Nanobody mutations against a bacterial universal stress protein

The target was a bacterial universal stress protein, or possibly one domain of it: MKIIVPSAGPVPDQRTAGYVINIAKRLNAQLVVLRVLMEKETEAVGEQSLSLFIEKGKKEKVPVIGILRRGDIASVIIEVAEEKSVDLIILGVSRGEIVAEWLNAEAMEKTDIPVLIIPKWVPPADRS

The starting nanobody, numbered sequentially rather than by an antibody scheme, was: QVQLVESGGGLVQAGDSLRLACAASGIVSSINTMGWFRQAPGKEREYIARINVGSGRTYYADSVKGRYTISRDNAKNTAYLQMNSLKPEDTANYYCAAIVLRDLGYYEGEDRYWGQGTQVTVSS

Co-folded model of the target and the binder:
Amino acid sequence: MKIIVPSAGPVPDQRTAGYVINIAKRLNAQLVVLRVLMEKETEAVGEQSLSLFIEKGKKEKVPVIGILRRGDIASVIIEVAEEKSVDLIILGVSRGEIVAEWLNAEAMEKTDIPVLIIPKWVPPADRS
Amino acid sequence: QVQLVESGGGLVQAGDSLRLACAASGIVSSINTMGWFRQAPGKEREYIARINVGSGRTYYADSVKGRYTISRDNAKNTAYLQMNSLKPEDTANYYCAAIVLRDLGYYEGEDRYWGQGTQVTVSS
């Protein structure tokens, strides 16, 4: 089983990353962590977000692969999910912008892959 | 190790159509995605469209949706951009890009290759 976890913007907090790793562990799944970069962001900025999940995966013995991509968020998620033959998309790891962009793009009409939206632990800082 | 050559640019009038071509050479079997960007003088480079080589899926920026169509001839390793209903605002250097995936173990990134560009000028 493969699960994709897309993120953008600020690095996810430790609790949210831990929750996702625990889901993957309980499902005996491989985790594909996708960081979507803005055109001005460097790969080094994206590696910080990926390192969080990779280190937690090592600790919990969950297979994790990190992927860096550029482009519009919803299209990149669908493209990578299909390319990697993932079984499940988990949203809600980053700020709520990914969920909003997913819904605005009507992305559920463009893929048959199930989507799980995790509950927020703390309200997003949606001020920028 | 991918080389890209754009062609098809020129001077046209508002409302006209143009078809740009981007021929890829070198290690073309490694290309994951081909796409188009543009840059007007004094502006940042703007994404326009891309096509995934494997799936054939196409994607468009909102600024050109409905007027531009990207396609690919797999036998010729050439991507095309059909531009219809051109406006003076579409005046720019148009750049082809190719994306090759870079597998480094725990990380998969992108190597991006650029053409030299072709100028499109739309007069009113």
């Amino acid at each position: 089983m493969k699960i994709i976890v897309p993120s953008a913007g600020p690095v996810p907090d430790q609790r949210t990353a831990g929750y996702v790793i625990n889901i993957a562990k309980r499902l005996n799944a491989q985790l594909v962590v996708l960081r979507v970069l803005m055109e001005k962001e460097t790969e080094a900025v994206g590696e910080q977000s990926l390192s969080l999940f990779i280190e937690k995966g090592k600790k919990e013995k969950v297979p994790v692969i990190g992927i860096l991509r550029r482009g519009d968020i919803a299209s990149v998620i669908i493209e990578v999910a299909e390319e990697k033959s993932v079984d499940l998309i988990i949203l809600g790891v980053s700020r709520g912008e990914i969920v909003a962009e997913w819904l605005n793009a009507e992305a559920m009409e463009k893929t048959d892959i199930p989507v799980l939206i995790i509950p927020k632990w703390v309200p997003p800082a949606d001020r920028s | 190790q991918v080389q890209l050559v754009e062609s098809g640019g020129g001077l046209v009038q508002a409302g006209d159509s143009l078809r740009l071509a981007c021929a890829a050479s070198g290690i073309v079997s490694s290309i994951n995605t081909m796409g188009w960007f543009r840059q007007a003088p004094g502006k940042e480079r703007e994404y326009i469209a891309r096509i995934n080589v494997g799936s054939g899926r196409t994607y468009y920026a909102d600024s050109v949706k409905g007027r531009y169509t990207i396609s690919r001839d797999n036998a010729k390793n050439t991507a095309y951009l059909q531009m219809n209903s051109l406006k003076p605002e579409d005046t720019a250097n148009y750049y082809c890009a190719a994306i090759v995936l870079r597998d480094l173990g725990y990380y998969e990134g992108e190597d991006r290759y650029w053409g030299q560009g072709t100028q499109v000028t739309v007069s009113s």

Nothing was assayed; every structure and every effect on binding is a model's prediction.

Round 1 made Glu110→Lys in the binder's CDR3, and the predicted interface was far worse than that of the starting design. Glu110 had rested against target Arg69 and formed a salt bridge with it, whereas the variant found no reliable pose. Reversing the charge probably replaced that attraction with repulsion.

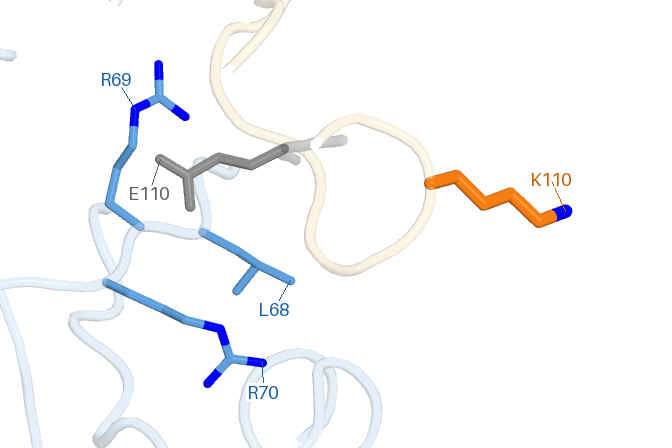
Glu110→Lys overlaid on the earlier pose near target Leu68, Arg69 and Arg70, with the old side chain gray, the new one orange and the target blue. Here and below, any dashes link polar atoms that lie close in one sampled model; some don't hold up in repeat predictions, and the text doesn't count them.

With Arg50→Phe in CDR2, round 2, the binder appeared in the model to bind far less well than the starting design. Arg50 had made a salt bridge to Glu79 on a target helix. Phenylalanine cannot pair with a carboxylate, which may be why the variant could not be placed with confidence.

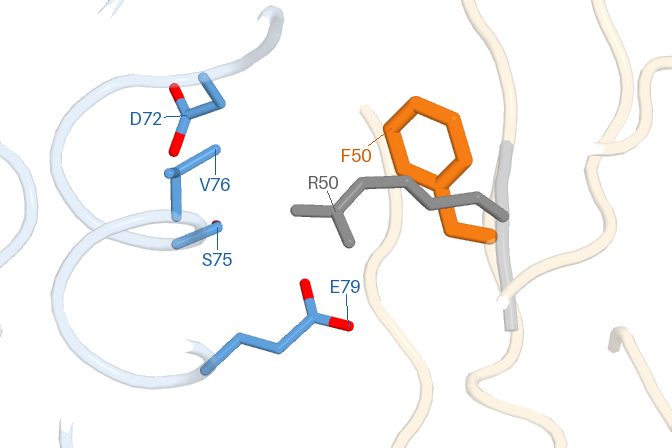
Arg50→Phe near target Asp72, Ser75 and Glu79.

Under round 3's two CDR3 mutations, Tyr106→Phe and Glu110→Phe, the interface was predicted to become stronger, and the pair became the current lead. Position 106 kept its backbone hydrogen bond to target Gly66 but stopped touching Lys58. Phe110 exchanged the salt bridge for packing along target Leu68, Arg69 and Arg70, plausibly because a ring can lie against leucine and the long stems of arginines. Elsewhere, binder Asn52 gained packing on target Glu79, and binder Arg102 lost its salt bridge to Glu43. Neither mutation was tried alone, so the credit could not be divided.

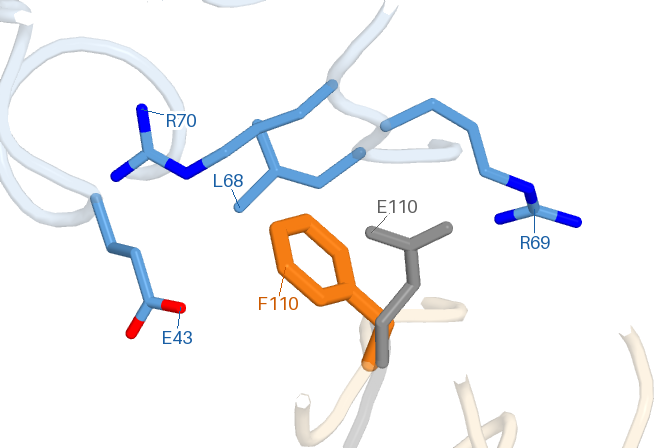
Glu110→Phe near target Leu68, Arg69 and Arg70.

For Phe110→Asn in round 4, the modelled interface was far poorer than the current lead's. The ring had spanned target Leu68 to Arg70, and without it no dependable pose emerged. A small, neutral amide presumably supplied neither phenylalanine's surface nor glutamate's charge.

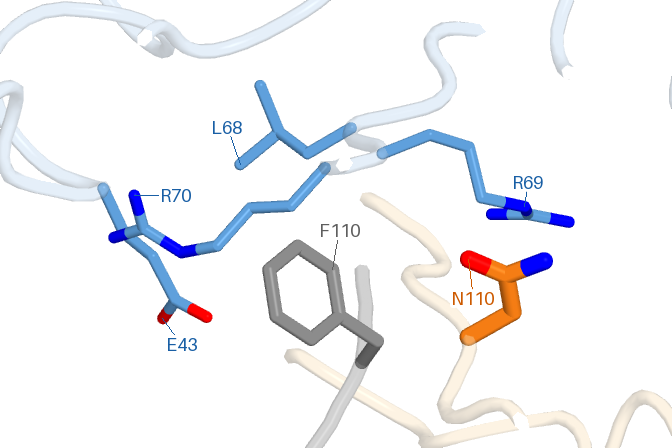
Phe110→Asn near target Leu68, Arg69 and Arg70.

With Tyr59→Trp in CDR2, round 5, the binder was predicted to outbind the current lead, and the mutation was carried forward. Tyrosine had lain against target Ser75; tryptophan kept that contact and also reached Asp72 in the adjoining loop. The broader ring probably covered more of the surface at the start of this helix.

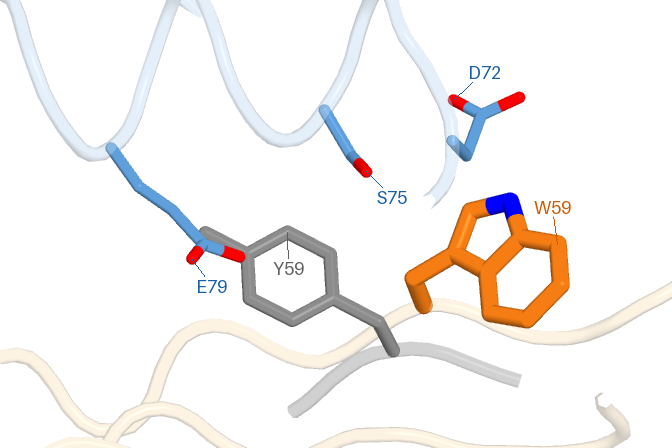
Tyr59→Trp near target Asp72, Ser75 and Glu79.

Round 6 combined Tyr107→Val and Phe110→Tyr in CDR3, and the interface was expected to become much weaker. Tyr107 had nestled against target Glu47, Leu50 and Leu68, and Phe110 against Leu68 to Arg70, but the variant had no trustworthy pose. Valine may have been too short, or the added hydroxyl at 110 poorly accommodated; the pairing left this open.

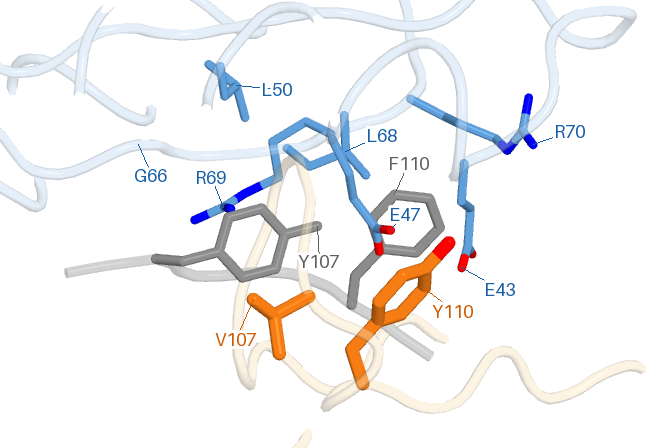
Tyr107→Val and Phe110→Tyr overlaid on the earlier pose near target Glu47, Leu50, Leu68 and Arg69.

The predicted interface for Arg50→Ser, round 7, fell far below that of the current lead. In the lead, Arg50 hydrogen-bonded to target Ser75 as well as pairing with Glu79. The serine variant could not be docked convincingly, suggesting that polarity was no substitute for arginine's reach and charge.

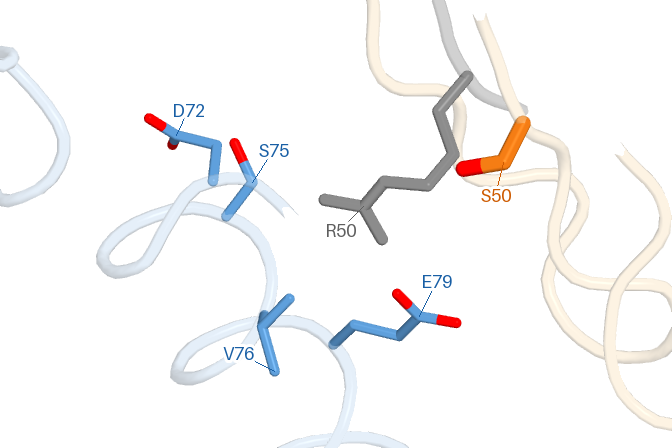
Arg50→Ser near target Ser75 and Glu79.

With round 8's Asn52→Tyr in CDR2 and Leu101→Gln in CDR3, the binder looked far weaker in the model than the current lead. Asn52 had touched target Glu79 and hydrogen-bonded to Glu83, while Leu101 leaned on Arg69. No clear pose remained. Crowding at 52 or the loss of a hydrophobic contact at 101 could each have been responsible.

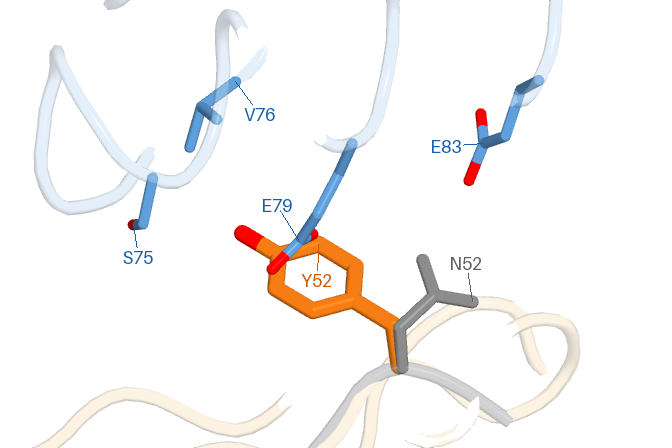
Asn52→Tyr overlaid on the earlier pose near target Glu79 and Glu83.

Under Arg57→Tyr in CDR2, round 9, the computed interface became weaker. Arginine had packed against target Ile78 and Glu82, formed a salt bridge with Glu82 and hydrogen-bonded to the Lys110 backbone. Tyrosine instead bonded to the Ser75 backbone and lay against Ile78, Glu79 and Lys110. Binder Thr33 and Asn52 gained hydrogen bonds to target Glu79, and binder Thr58 one to Lys110, but CDR3 lost the Leu101 contact with Arg69 and the Phe106 bond to Gly66. The new contacts apparently did not repay these losses and the missing salt bridge.

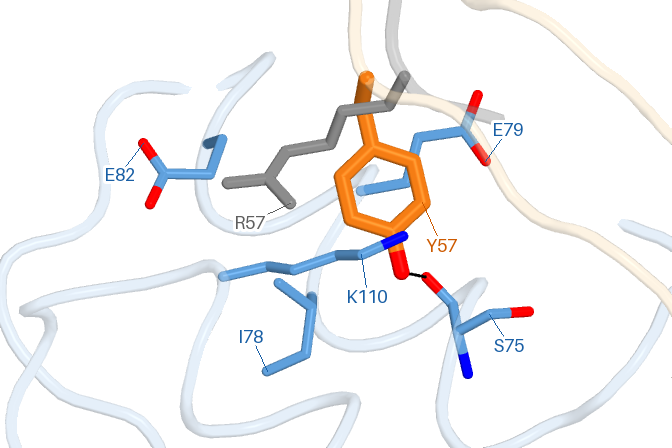
Arg57→Tyr near target Ser75, Ile78, Glu82 and Lys110.

For Arg57→Val with Tyr107→Arg, round 10, the predicted interface was much worse than the current lead's. Val57 made no lasting contact with the target. Arg107 left the Glu47, Leu50 and Leu68 patch to hydrogen-bond with target Ser51 and touch Ile54, and binder Glu108 came close to the like charge of target Glu83. Both loops had lost contacts, so neither mutation could be singled out.

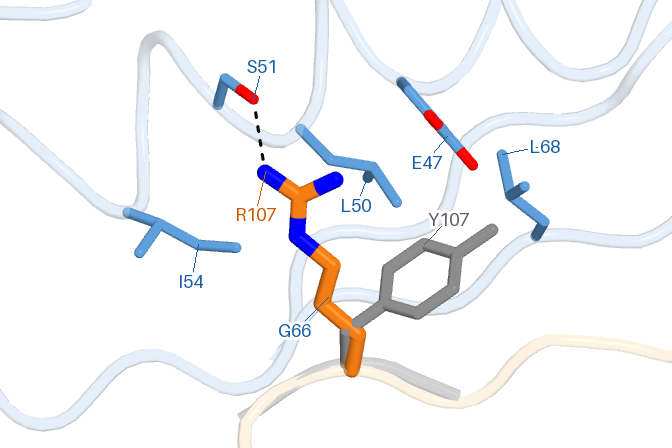
Tyr107→Arg near target Glu47, Leu50, Ser51 and Ile54.

With Arg50→Ser and Tyr107→Phe in round 11, the binder was predicted to underperform the current lead by a wide margin. The variant had no credible pose, so neither the Arg50 bonds to target Ser75 and Glu79 nor the packing at 107 could be recovered. Arg50→Ser had done the same by itself, leaving the value of the Tyr107 hydroxyl unknown.

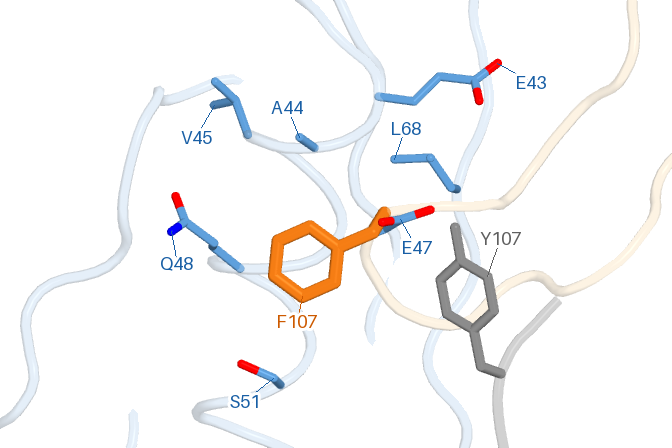
Tyr107→Phe overlaid on the earlier pose near target Glu47, Ser51 and Leu68.

Under Asn32→His in CDR1, round 12, the modelled interface became stronger, and this variant took over as the current lead. Asparagine had offered target Glu83 only a hydrogen bond. Histidine kept the bond and also packed against that residue, so the gain probably came from adding ring surface without giving up a donor.

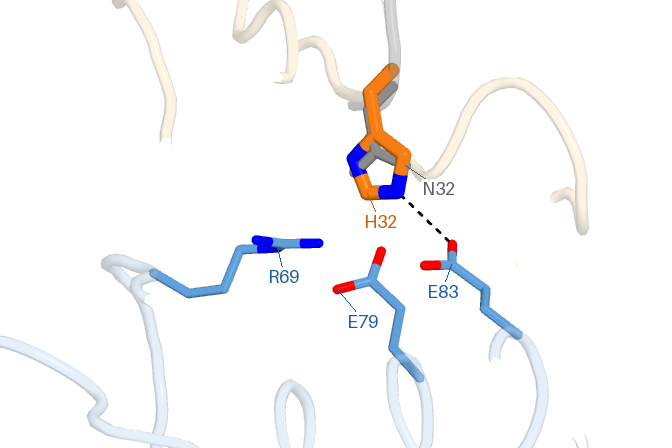
Asn32→His near target Glu79 and Glu83.

The computed interface for Arg50→Ile, round 13, was far inferior to the current lead's. Isoleucine could make neither the hydrogen bond to target Ser75 nor the salt bridge to Glu79, and the model settled on no firm pose. Aromatic, small polar and aliphatic replacements had now all fared alike, pointing to a need for arginine's long, charged side chain.

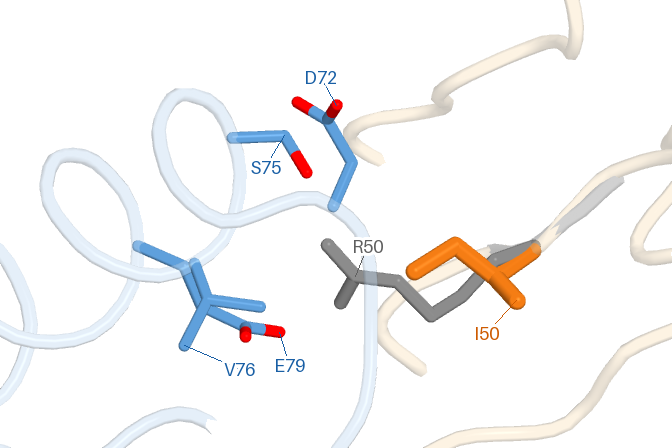
Arg50→Ile overlaid on the earlier pose near target Ser75 and Glu79.

With Asn52→Glu in round 14, the binder was expected to bind far more weakly than the current lead. Asn52 had hydrogen-bonded to both target Glu79 and Glu83, and the variant could not be positioned reliably. Glutamate likely removed a compact donor and put a third negative charge between two others.

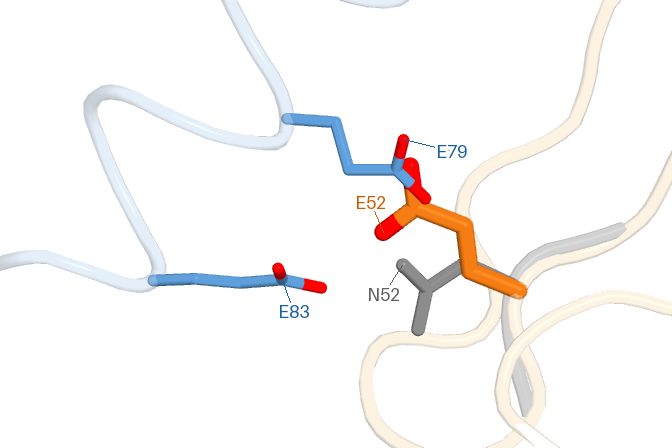
Asn52→Glu overlaid on the earlier pose near target Glu79 and Glu83.

Under Phe106→Met, round 15, the predicted interface became neither clearly stronger nor weaker, and Phe106 was kept. Both side chains rested on target Ile54, although the backbone hydrogen bond to Gly66 was absent with methionine. A flexible hydrophobic chain seemed to serve about as well as the ring; the contacts did not explain why losing the bond cost so little.

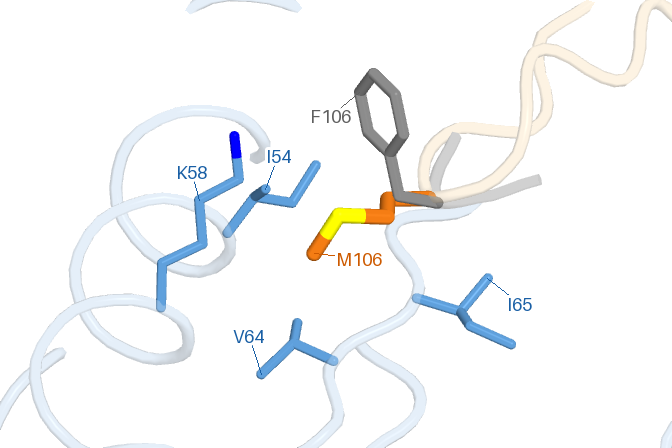
Phe106→Met near target Ile54, Lys58 and Val64.

For Phe110→Trp in round 16, the modelled interface was much poorer than that of the current lead. Phenylalanine's packing along target Leu68 to Arg70 gave way to an uncertain pose. The larger ring may not have fitted, so aromatic character alone seemed insufficient here.

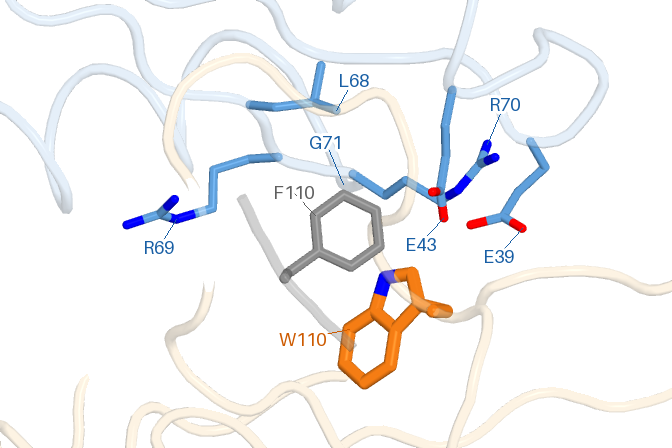
Phe110→Trp overlaid on the earlier pose near target Leu68, Arg69 and Arg70.

With Phe106→Trp and Phe110→Lys in round 17, the binder was predicted to fall far short of the current lead. The lead's contacts with target Ile54 and Gly66 at 106, and with Leu68 to Arg70 at 110, were replaced by no dependable arrangement. Lys110 had already disrupted the starting design, probably through repulsion, so little could be concluded about Trp106.

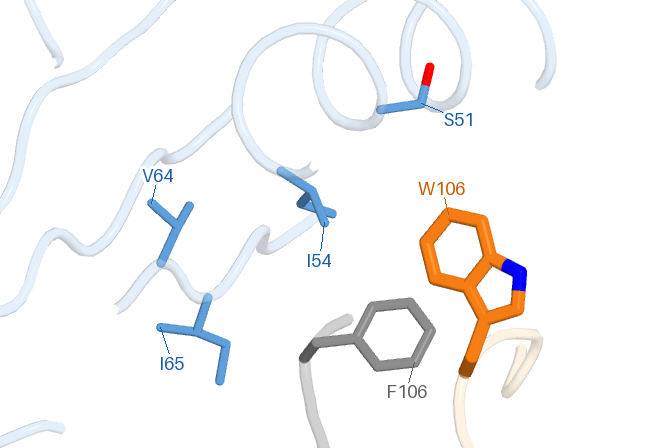
Phe106→Trp overlaid on the earlier pose near target Ile54, Val64 and Ile65.

The best design was the round 12 lead, carrying Asn32→His, Tyr59→Trp, Tyr106→Phe and Glu110→Phe. Its interface was modelled with confidence and predicted to be far better than the starting one. Its sequence was: QVQLVESGGGLVQAGDSLRLACAASGIVSSIHTMGWFRQAPGKEREYIARINVGSGRTWYADSVKGRYTISRDNAKNTAYLQMNSLKPEDTANYYCAAIVLRDLGFYEGFDRYWGQGTQVTVSS

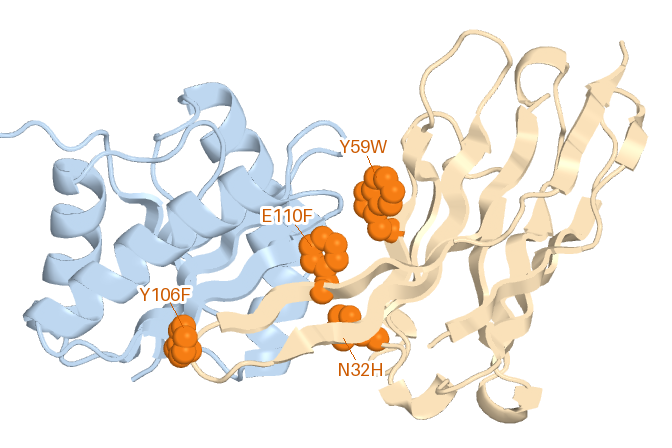
The whole final complex, with the target pale blue, the binder pale orange and side chains that differ from the start as orange spheres.

Along the target's acidic helix, the predictions favored positive charges and hydrogen-bond donors from the binder: Arg50 for Ser75 and Glu79, Arg57 for Glu82, a compact Asn52 between Glu79 and Glu83, and His32 on Glu83. Beside them, Trp59 supplied a broad ring over target Asp72 and Ser75.

Along the target strand from Gly66 to Arg70 and the neighboring helix, they favored well-fitted packing from CDR3: phenylalanine at 110 over Leu68 to Arg70, and phenylalanine or methionine at 106 against Ile54. Binder Tyr107, on target Glu47, Leu50 and Leu68, and Leu101, on Arg69, were changed only in pairs, so the case for keeping them was less certain. Binder Glu108 was never varied, but looked central, with backbone bonds to target Gly66 and Leu68 and salt bridges to Arg69 and Lys84.

The predictions argued against replacing either binder arginine at 50 or 57, putting an acid at 52, or placing lysine, asparagine or tryptophan at 110. Larger rings were favored at 32 and 59, where they kept an existing contact and added another.